A binder for this site on LigA, a protein from Actinomycetes, faces two kinds of chemistry at once. One stretch exposes nonpolar side chains, while a neighbouring patch is rich in arginines and other polar groups. Covering both means displacing water without leaving charges or hydrogen-bonding groups stranded.

The target sequence is: MGYEDEVASVVAARRDELEADLEAAKRVAESLRAQLAEADRRVQTFEALLAFDANAVRPPAELSVGHVTLHAAMQMVLADAPNRMMRPADLAAAIHARGLYRMRDGRAVETQQIHARVGNYENLFAREGTFIKLK

The starting design, a 92-residue minibinder, is: NSLSEGEEITVELLEDLRPEVESIDPEDIGDFHPVLLKVTRDGVESFVIILVDKNGESYQFVVSGVSEEEFRENVKEYVLDALDEVRYLQNQ

Backbone model:
Amino acid sequence: MGYEDEVASVVAARRDELEADLEAAKRVAESLRAQLAEADRRVQTFEALLAFDANAVRPPAELSVGHVTLHAAMQMVLADAPNRMMRPADLAAAIHARGLYRMRDGRAVETQQIHARVGNYENLFAREGTFIKLK
Amino acid sequence: NSLSEGEEITVELLEDLRPEVESIDPEDIGDFHPVLLKVTRDGVESFVIILVDKNGESYQFVVSGVSEEEFRENVKEYVLDALDEVRYLQNQ
Repeated sequence: MGYEDEVASVVAARRDELEADLEAAKRVAESLRAQLAEADRRVQTFEALLAFDANAVRPPAELSVGHVTLHAAMQMVLADAPNRMMRPADLAAAIHARGLYRMRDGRAVETQQIHARVGNYENLFAREGTFIKLK
Repeated sequence: NSLSEGEEITVELLEDLRPEVESIDPEDIGDFHPVLLKVTRDGVESFVIILVDKNGESYQFVVSGVSEEEFRENVKEYVLDALDEVRYLQNQ
């Protein structure tokens, strides 16, 4: 008589079909989450644009001399290093000592900034143990 | 004719750079959403990176002294620079 017993028997007998339906439903849910994320990014963009006051932005009176990016400074130092590799702390210290890159307030670059460039410029850098190597 | 009253200001959203910026490691970009603008005032270009956090707070960074070509070629680095700066400020 049990409705619950009948449902359990169908589940047991048709497990492969239920698993396939579950997987299809998961793909639909993943697709909808991606669409929502994109819509949210667009909302954030438009809110930032509406809050932005272009009149408060003034370009400098003169263009600055070109500036060296941190990943370029890393390439320059590593190119001169033995085996083209250095530990992150030594790399940061060498960049600072050579005056190649400084944070906005004049502080030396920190090792977490070095690691971020290694991860984001995998075409330029590799990790070998505790060393960063120029490719 | 005073340019201060009728200054020509244009703002361009640099949406075509989004794929390059989205290539930034999720660990480094965190919950921030970058918005990239070119602001032209009387023919002089400036580049603005706005970082929007998960709470809707915005942090604005101006990249000066670079051409549009240089900005586009190095956009990932400039966004990483802005991320470094905002995190430093939040830890002060």

All structures and binding outcomes here are computational estimates, and none has been measured. Each design is made from the best one so far, the incumbent, and compared with it.

At the start, the binder's strands lay V11, L37, V39, V48 and I50 against target F52. Its second helix presents E77, D81 and D84 to target R117.

The first design changes I to K at position 24, and is predicted to bind the target far more loosely. The original isoleucine sits in a binder loop and only grazes target N120, yet with lysine no reliable binding arrangement emerges. So faint a contact cannot explain the loss. The nonpolar side chain may instead help shape the binder's own loop.

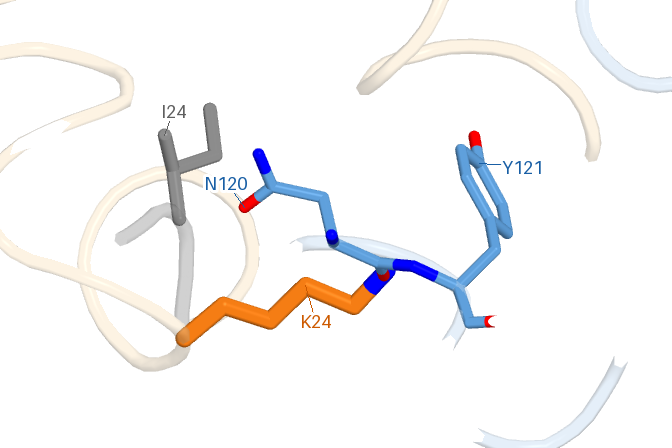
I to K at position 24, laid onto the earlier pose, with the old side chain in gray, the new in orange, and target N120 and Y121 in blue. These views use one predicted model apiece and draw its polar contacts as dashes; the text counts only contacts that most of the models share.

Per the model, combining L to A at position 37 with E to K at position 77 probably lowers affinity sharply. Again the binder finds no dependable placement. In the incumbent, L37 on the second strand covers target L49 and F52. Binder E77 forms a salt bridge with target R117 and hydrogen bonds to H71 and the L70 backbone. Alanine gives up nonpolar surface and lysine puts a positive charge near an arginine, so either could be responsible.

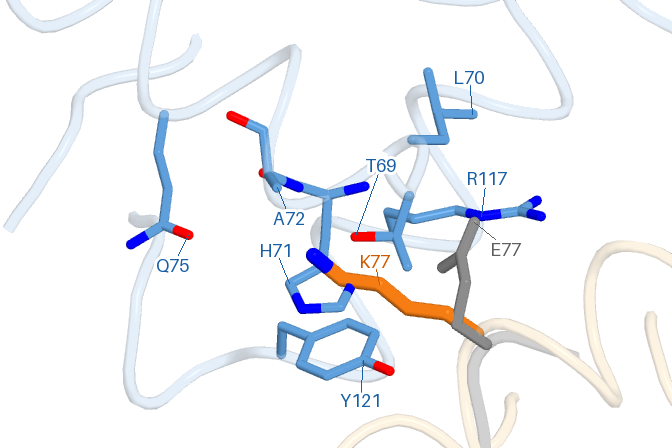
E to K at position 77, laid onto the earlier pose, with target L70, H71, R117 and Y121.

The next design carries E to K at position 7, I to W at position 9, K to E at position 76 and Y to E at position 78. In the model it looks like a worse binder than the incumbent. The charge reversal at loop position 7 removes a salt bridge to target R58, and the tryptophan rests on target V57 where isoleucine met N55. On the second helix, binder E76 loses the lysine's hydrogen bond to the target N120 backbone, while position 78 makes no lasting contact either way. The lost polar pairings are plausible causes, though none is isolated.

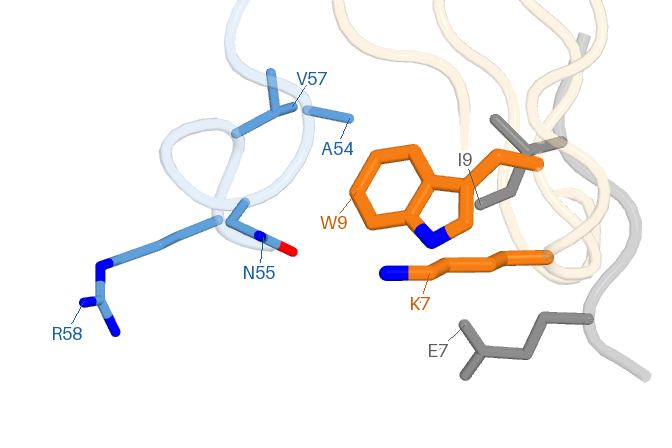
I to W at position 9 and E to K at position 7, with target N55, V57 and R58.

For I to V at position 24 together with V to I at position 35, the computed verdict is essentially unchanged binding. Binder V24 still brushes target N120, and I35, on the second strand, lies against target T45 as valine did. Both substitutions preserve a branched, nonpolar side chain, which fits the idea that position 24 needs that character more than an exact size. The incumbent stays.

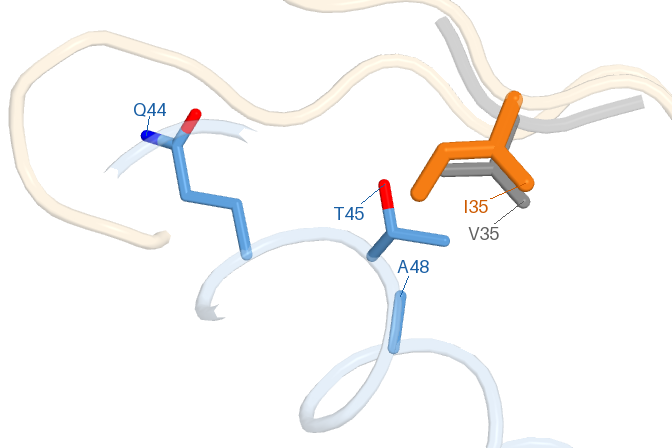
V to I at position 35, with target Q44, T45 and A48.

With H to F at position 33 and F to Y at position 61, predicted binding is stronger than for the incumbent. On the second strand, phenylalanine gives up the histidine's hydrogen bonds to target T45 and the R41 backbone, and lies against target R41, Q44 and T45. On the fourth strand, tyrosine packs against and hydrogen bonds to target R104, which the old ring hardly reached. One ring may be cheaper to strip of water and the other gains a polar partner, but their shares cannot be separated. Both substitutions pass into the new incumbent.

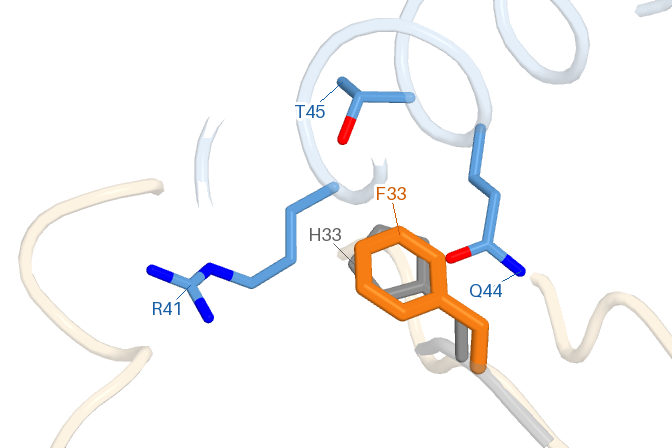
H to F at position 33, with target R41, Q44 and T45.

Changing E to P at position 77 gives a much worse binder by prediction. Proline still touches target T69 and H71, but the salt bridge to R117 and the glutamate's hydrogen bonds disappear. The binder shifts, and its D25 and D28 lose contacts with target N120 and A116, respectively. Proline has neither a carboxylate nor a backbone NH, so it probably fails to anchor the helix and may also distort it.

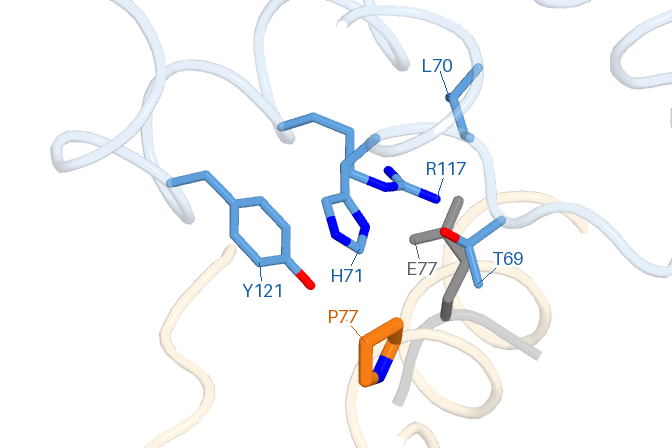
E to P at position 77, with target T69, H71, R117 and Y121.

A sequence containing L to A at position 13 and N to Y at position 74 is expected to bind far more loosely. On the first strand, alanine no longer reaches target T45, and binder F33 loses that contact too. On the second helix, tyrosine settles against target H71, which asparagine only skimmed. Thinner packing around target T45, or a bulky ring close to binder E77, could each account for the decline.

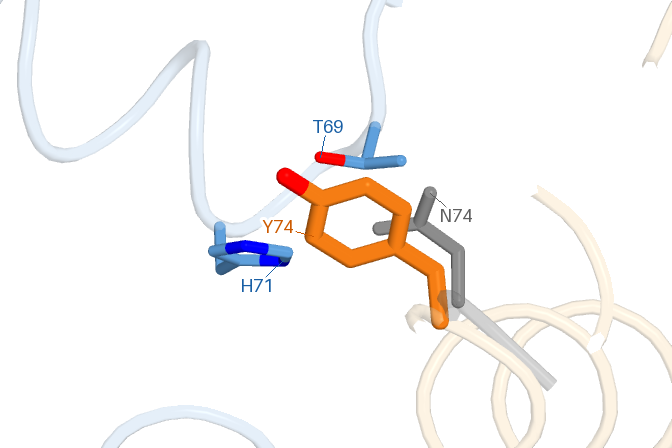
N to Y at position 74, with target T69 and H71.

Another design combines L to A at position 13, R to Q at position 18, I to L at position 50 and D to N at position 81. Per the model, it probably lowers affinity. Binder A13 again leaves target T45 thinly covered, and strand residue L50 keeps target F52 but loses A48. Glutamine on the first helix forfeits the salt bridge to target E38, though it also removes a like charge beside target R41. Binder N81 keeps a hydrogen bond to target Y101, but its salt bridge to R117 becomes a hydrogen bond. Weaker charge pairing and looser packing may both contribute.

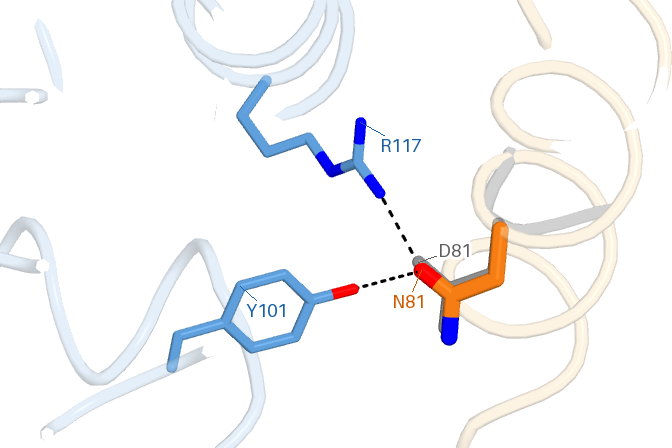
D to N at position 81, with target Y101 and R117.

The variant with V to T at position 62 looks, computationally, neither better nor worse than the incumbent. This fourth-strand residue loses its packing against target P60, but keeps its contact with V57 and its backbone hydrogen bond to R104. Threonine has nearly the shape of valine, and a backbone bond does not call for a particular side chain, which may explain the tolerance. The substitution is not kept here.

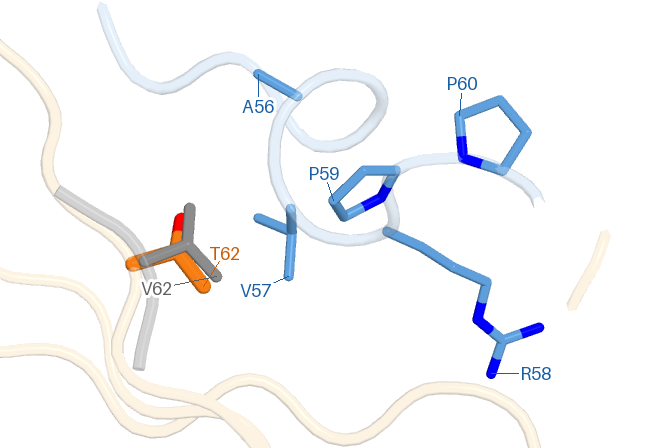
V to T at position 62, with target V57 and P60.

For D to N at position 25, S to H at position 58, V to T at position 62 and L to I at position 83, the predicted verdict is improved binding. In the binder's loop, N25 retains a backbone hydrogen bond to target N120, packs against it and adds a bond to the G119 backbone. An amide can donate a hydrogen bond where a carboxylate cannot. On the fourth strand, H58 reaches target E47 and A51, where serine had no steady partner. Binder T62 keeps its backbone bond to target R104, and helix position 83 stays clear of the target.

Since the threonine alone was neutral, the new contacts at positions 25 and 58 are likelier explanations, although neither is tested separately. All four substitutions enter the incumbent.

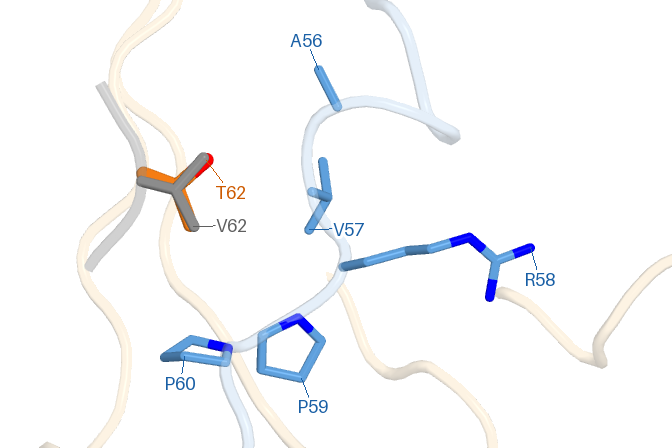
V to T at position 62, with target residues A56 through P60.

With K to E at position 54, modelled binding is about the same as for the incumbent. Neither side chain in this binder loop makes a stable contact with the target, so the charge reversal probably matters little for lack of a nearby partner. The lysine is retained.

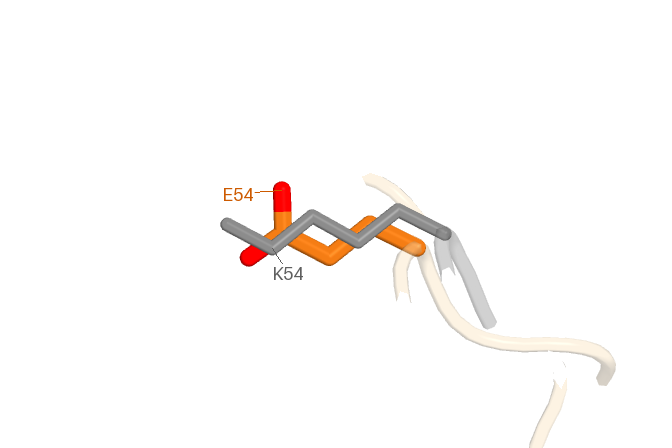
K to E at position 54, with no target residue close enough to be drawn.

Changing V to T at position 52 gives a better binder by prediction. On the third strand, valine lightly touches target Q44, E47 and A48, and threonine only grazes A48. No new bond accounts for the gain. A hydroxyl may simply suit this partly polar neighbourhood better than a methyl group. This design becomes the incumbent.

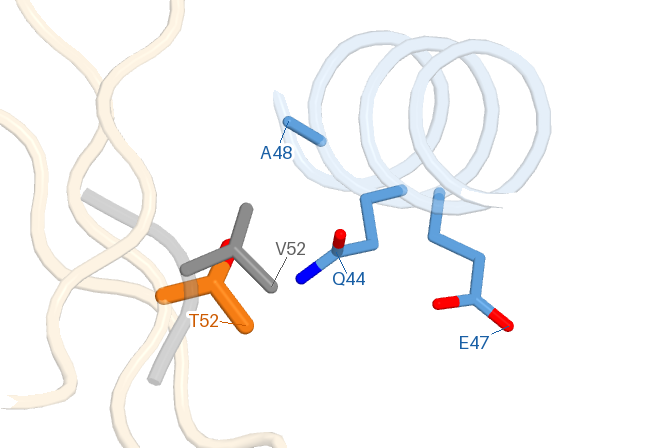
V to T at position 52, with target Q44, E47 and A48.

The sequence containing E to Y at position 77 is predicted to bind much more loosely. The ring lies against target H71 and Y121, but the salt bridge to R117 and the hydrogen bonds to H71, Y121 and the L70 backbone are gone. Aromatic packing appears to be a poor replacement for a carboxylate with well-placed partners.

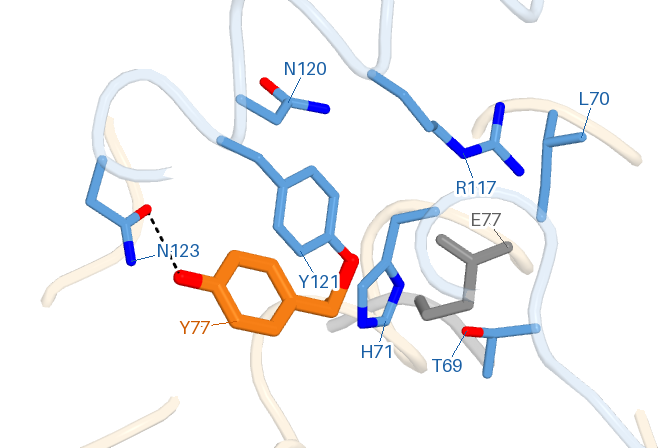
E to Y at position 77, with target L70, H71, R117 and Y121.

Per the model, E to R at position 77 probably lowers affinity. The arginine abandons the glutamate's partners at target L70, H71 and R117, and hydrogen bonds to N120 and N123 instead. The binder shifts, and its N25 loses hold of target G119 and N120. The replacement bonds may explain why the loss is milder than with proline or tyrosine, but they do not seem to repay the missing acidic anchor.

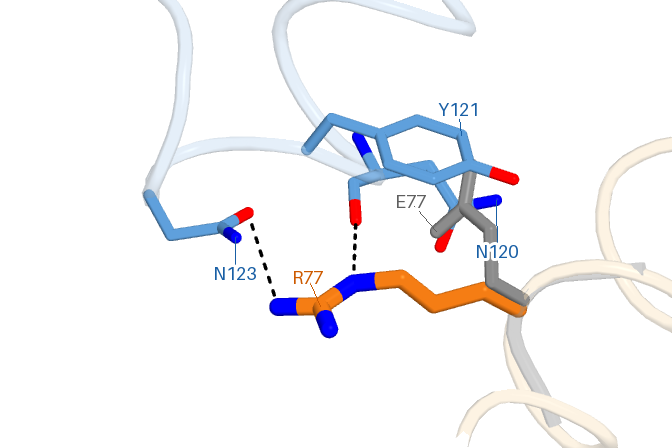
E to R at position 77, with the old binder laid onto the new pose, beside target N120, Y121 and N123.

A further design has E to K at position 22, I to Q at position 24, V to Y at position 44 and E to R at position 77. In the model it looks like a far worse binder than the incumbent. Binder R77 again turns toward target N120 and N123 as the complex rearranges. Binder K22, on the first helix, and Q24 lose faint contacts with target R41 and N120, respectively, while strand residue Y44 gains packing on target P60. The decline exceeds that from arginine alone, so the other substitutions seem to add a cost, perhaps through another polar side chain at position 24.

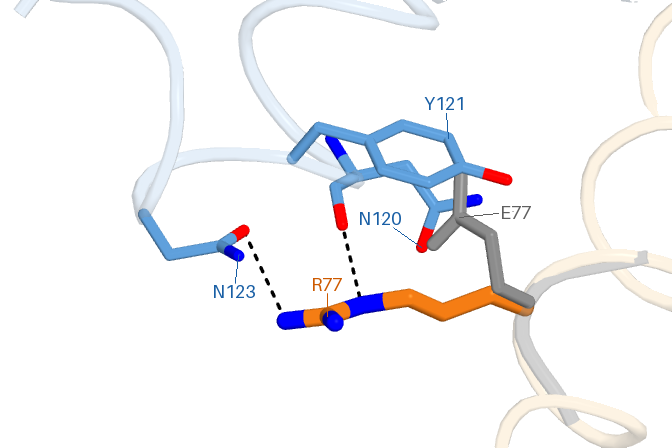
E to R at position 77, with the old binder laid onto the new pose, near target N120, Y121 and N123.

For V to T at position 11, V to F at position 44, Y to N at position 78 and E to L at position 85, the computed verdict is greatly reduced binding. Binder T11 still meets target F52, though with a more polar surface, and positions 44 and 78 lose only glancing contacts. On the second helix, leucine surrenders the glutamate's salt bridge to target R107, its hydrogen bond to the R104 backbone and its packing on M103. That is the most visible loss, but the design does not isolate it.

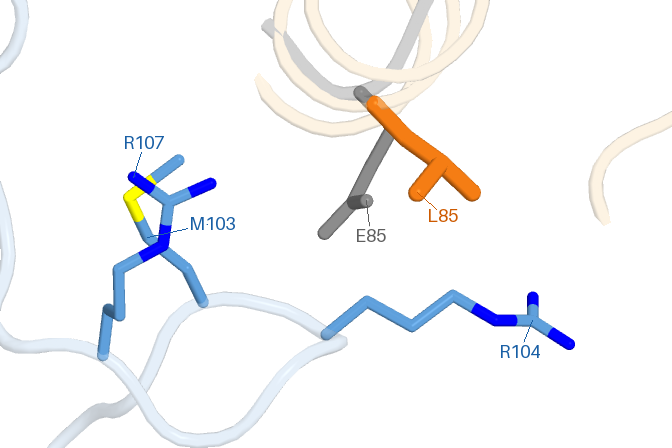
E to L at position 85, with target M103, R104 and R107.

The best design overall is the incumbent established by V to T at position 52. It also carries N25, F33, H58, Y61, T62 and I83, and is predicted to bind far better than the start, with a confidently modelled interface.

Its sequence is: NSLSEGEEITVELLEDLRPEVESINPEDIGDFFPVLLKVTRDGVESFVIILTDKNGEHYQYTVSGVSEEEFRENVKEYVLDAIDEVRYLQNQ

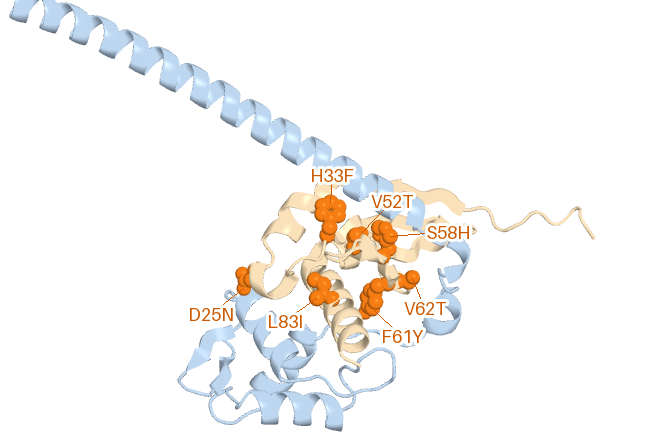
The whole final complex, with the target in pale blue, the binder in pale orange and the side chains that differ from the start as orange spheres.

The predictions favor a binder with a nonpolar sheet and an acidic helix. On the sheet, V11, L37, V39, V48 and I50 surround target F52, while L13 and V35 cover target T45. On the helix, E77, D81 and D84 pair with target R117, and E85 with target R107. The evidence is clearest for glutamate at position 77, where every replacement tried lowers predicted binding.

Around this core, the favored design has aromatic rings at binder positions 33 and 61, with a hydroxyl on the latter for target R104. It also has an amide at position 25 for the target G119 backbone, and histidine at position 58 against target E47 and A51. These arrive in groups, whereas threonine at position 52 helps on its own. Binder positions 54 and 62 tolerate the changes tried. The predictions argue against replacing E77 or putting lysine in place of a branched, nonpolar residue at position 24. Less directly, they also argue against trimming the binder's leucines at positions 13 and 37 or neutralizing the acids that face the target's arginines.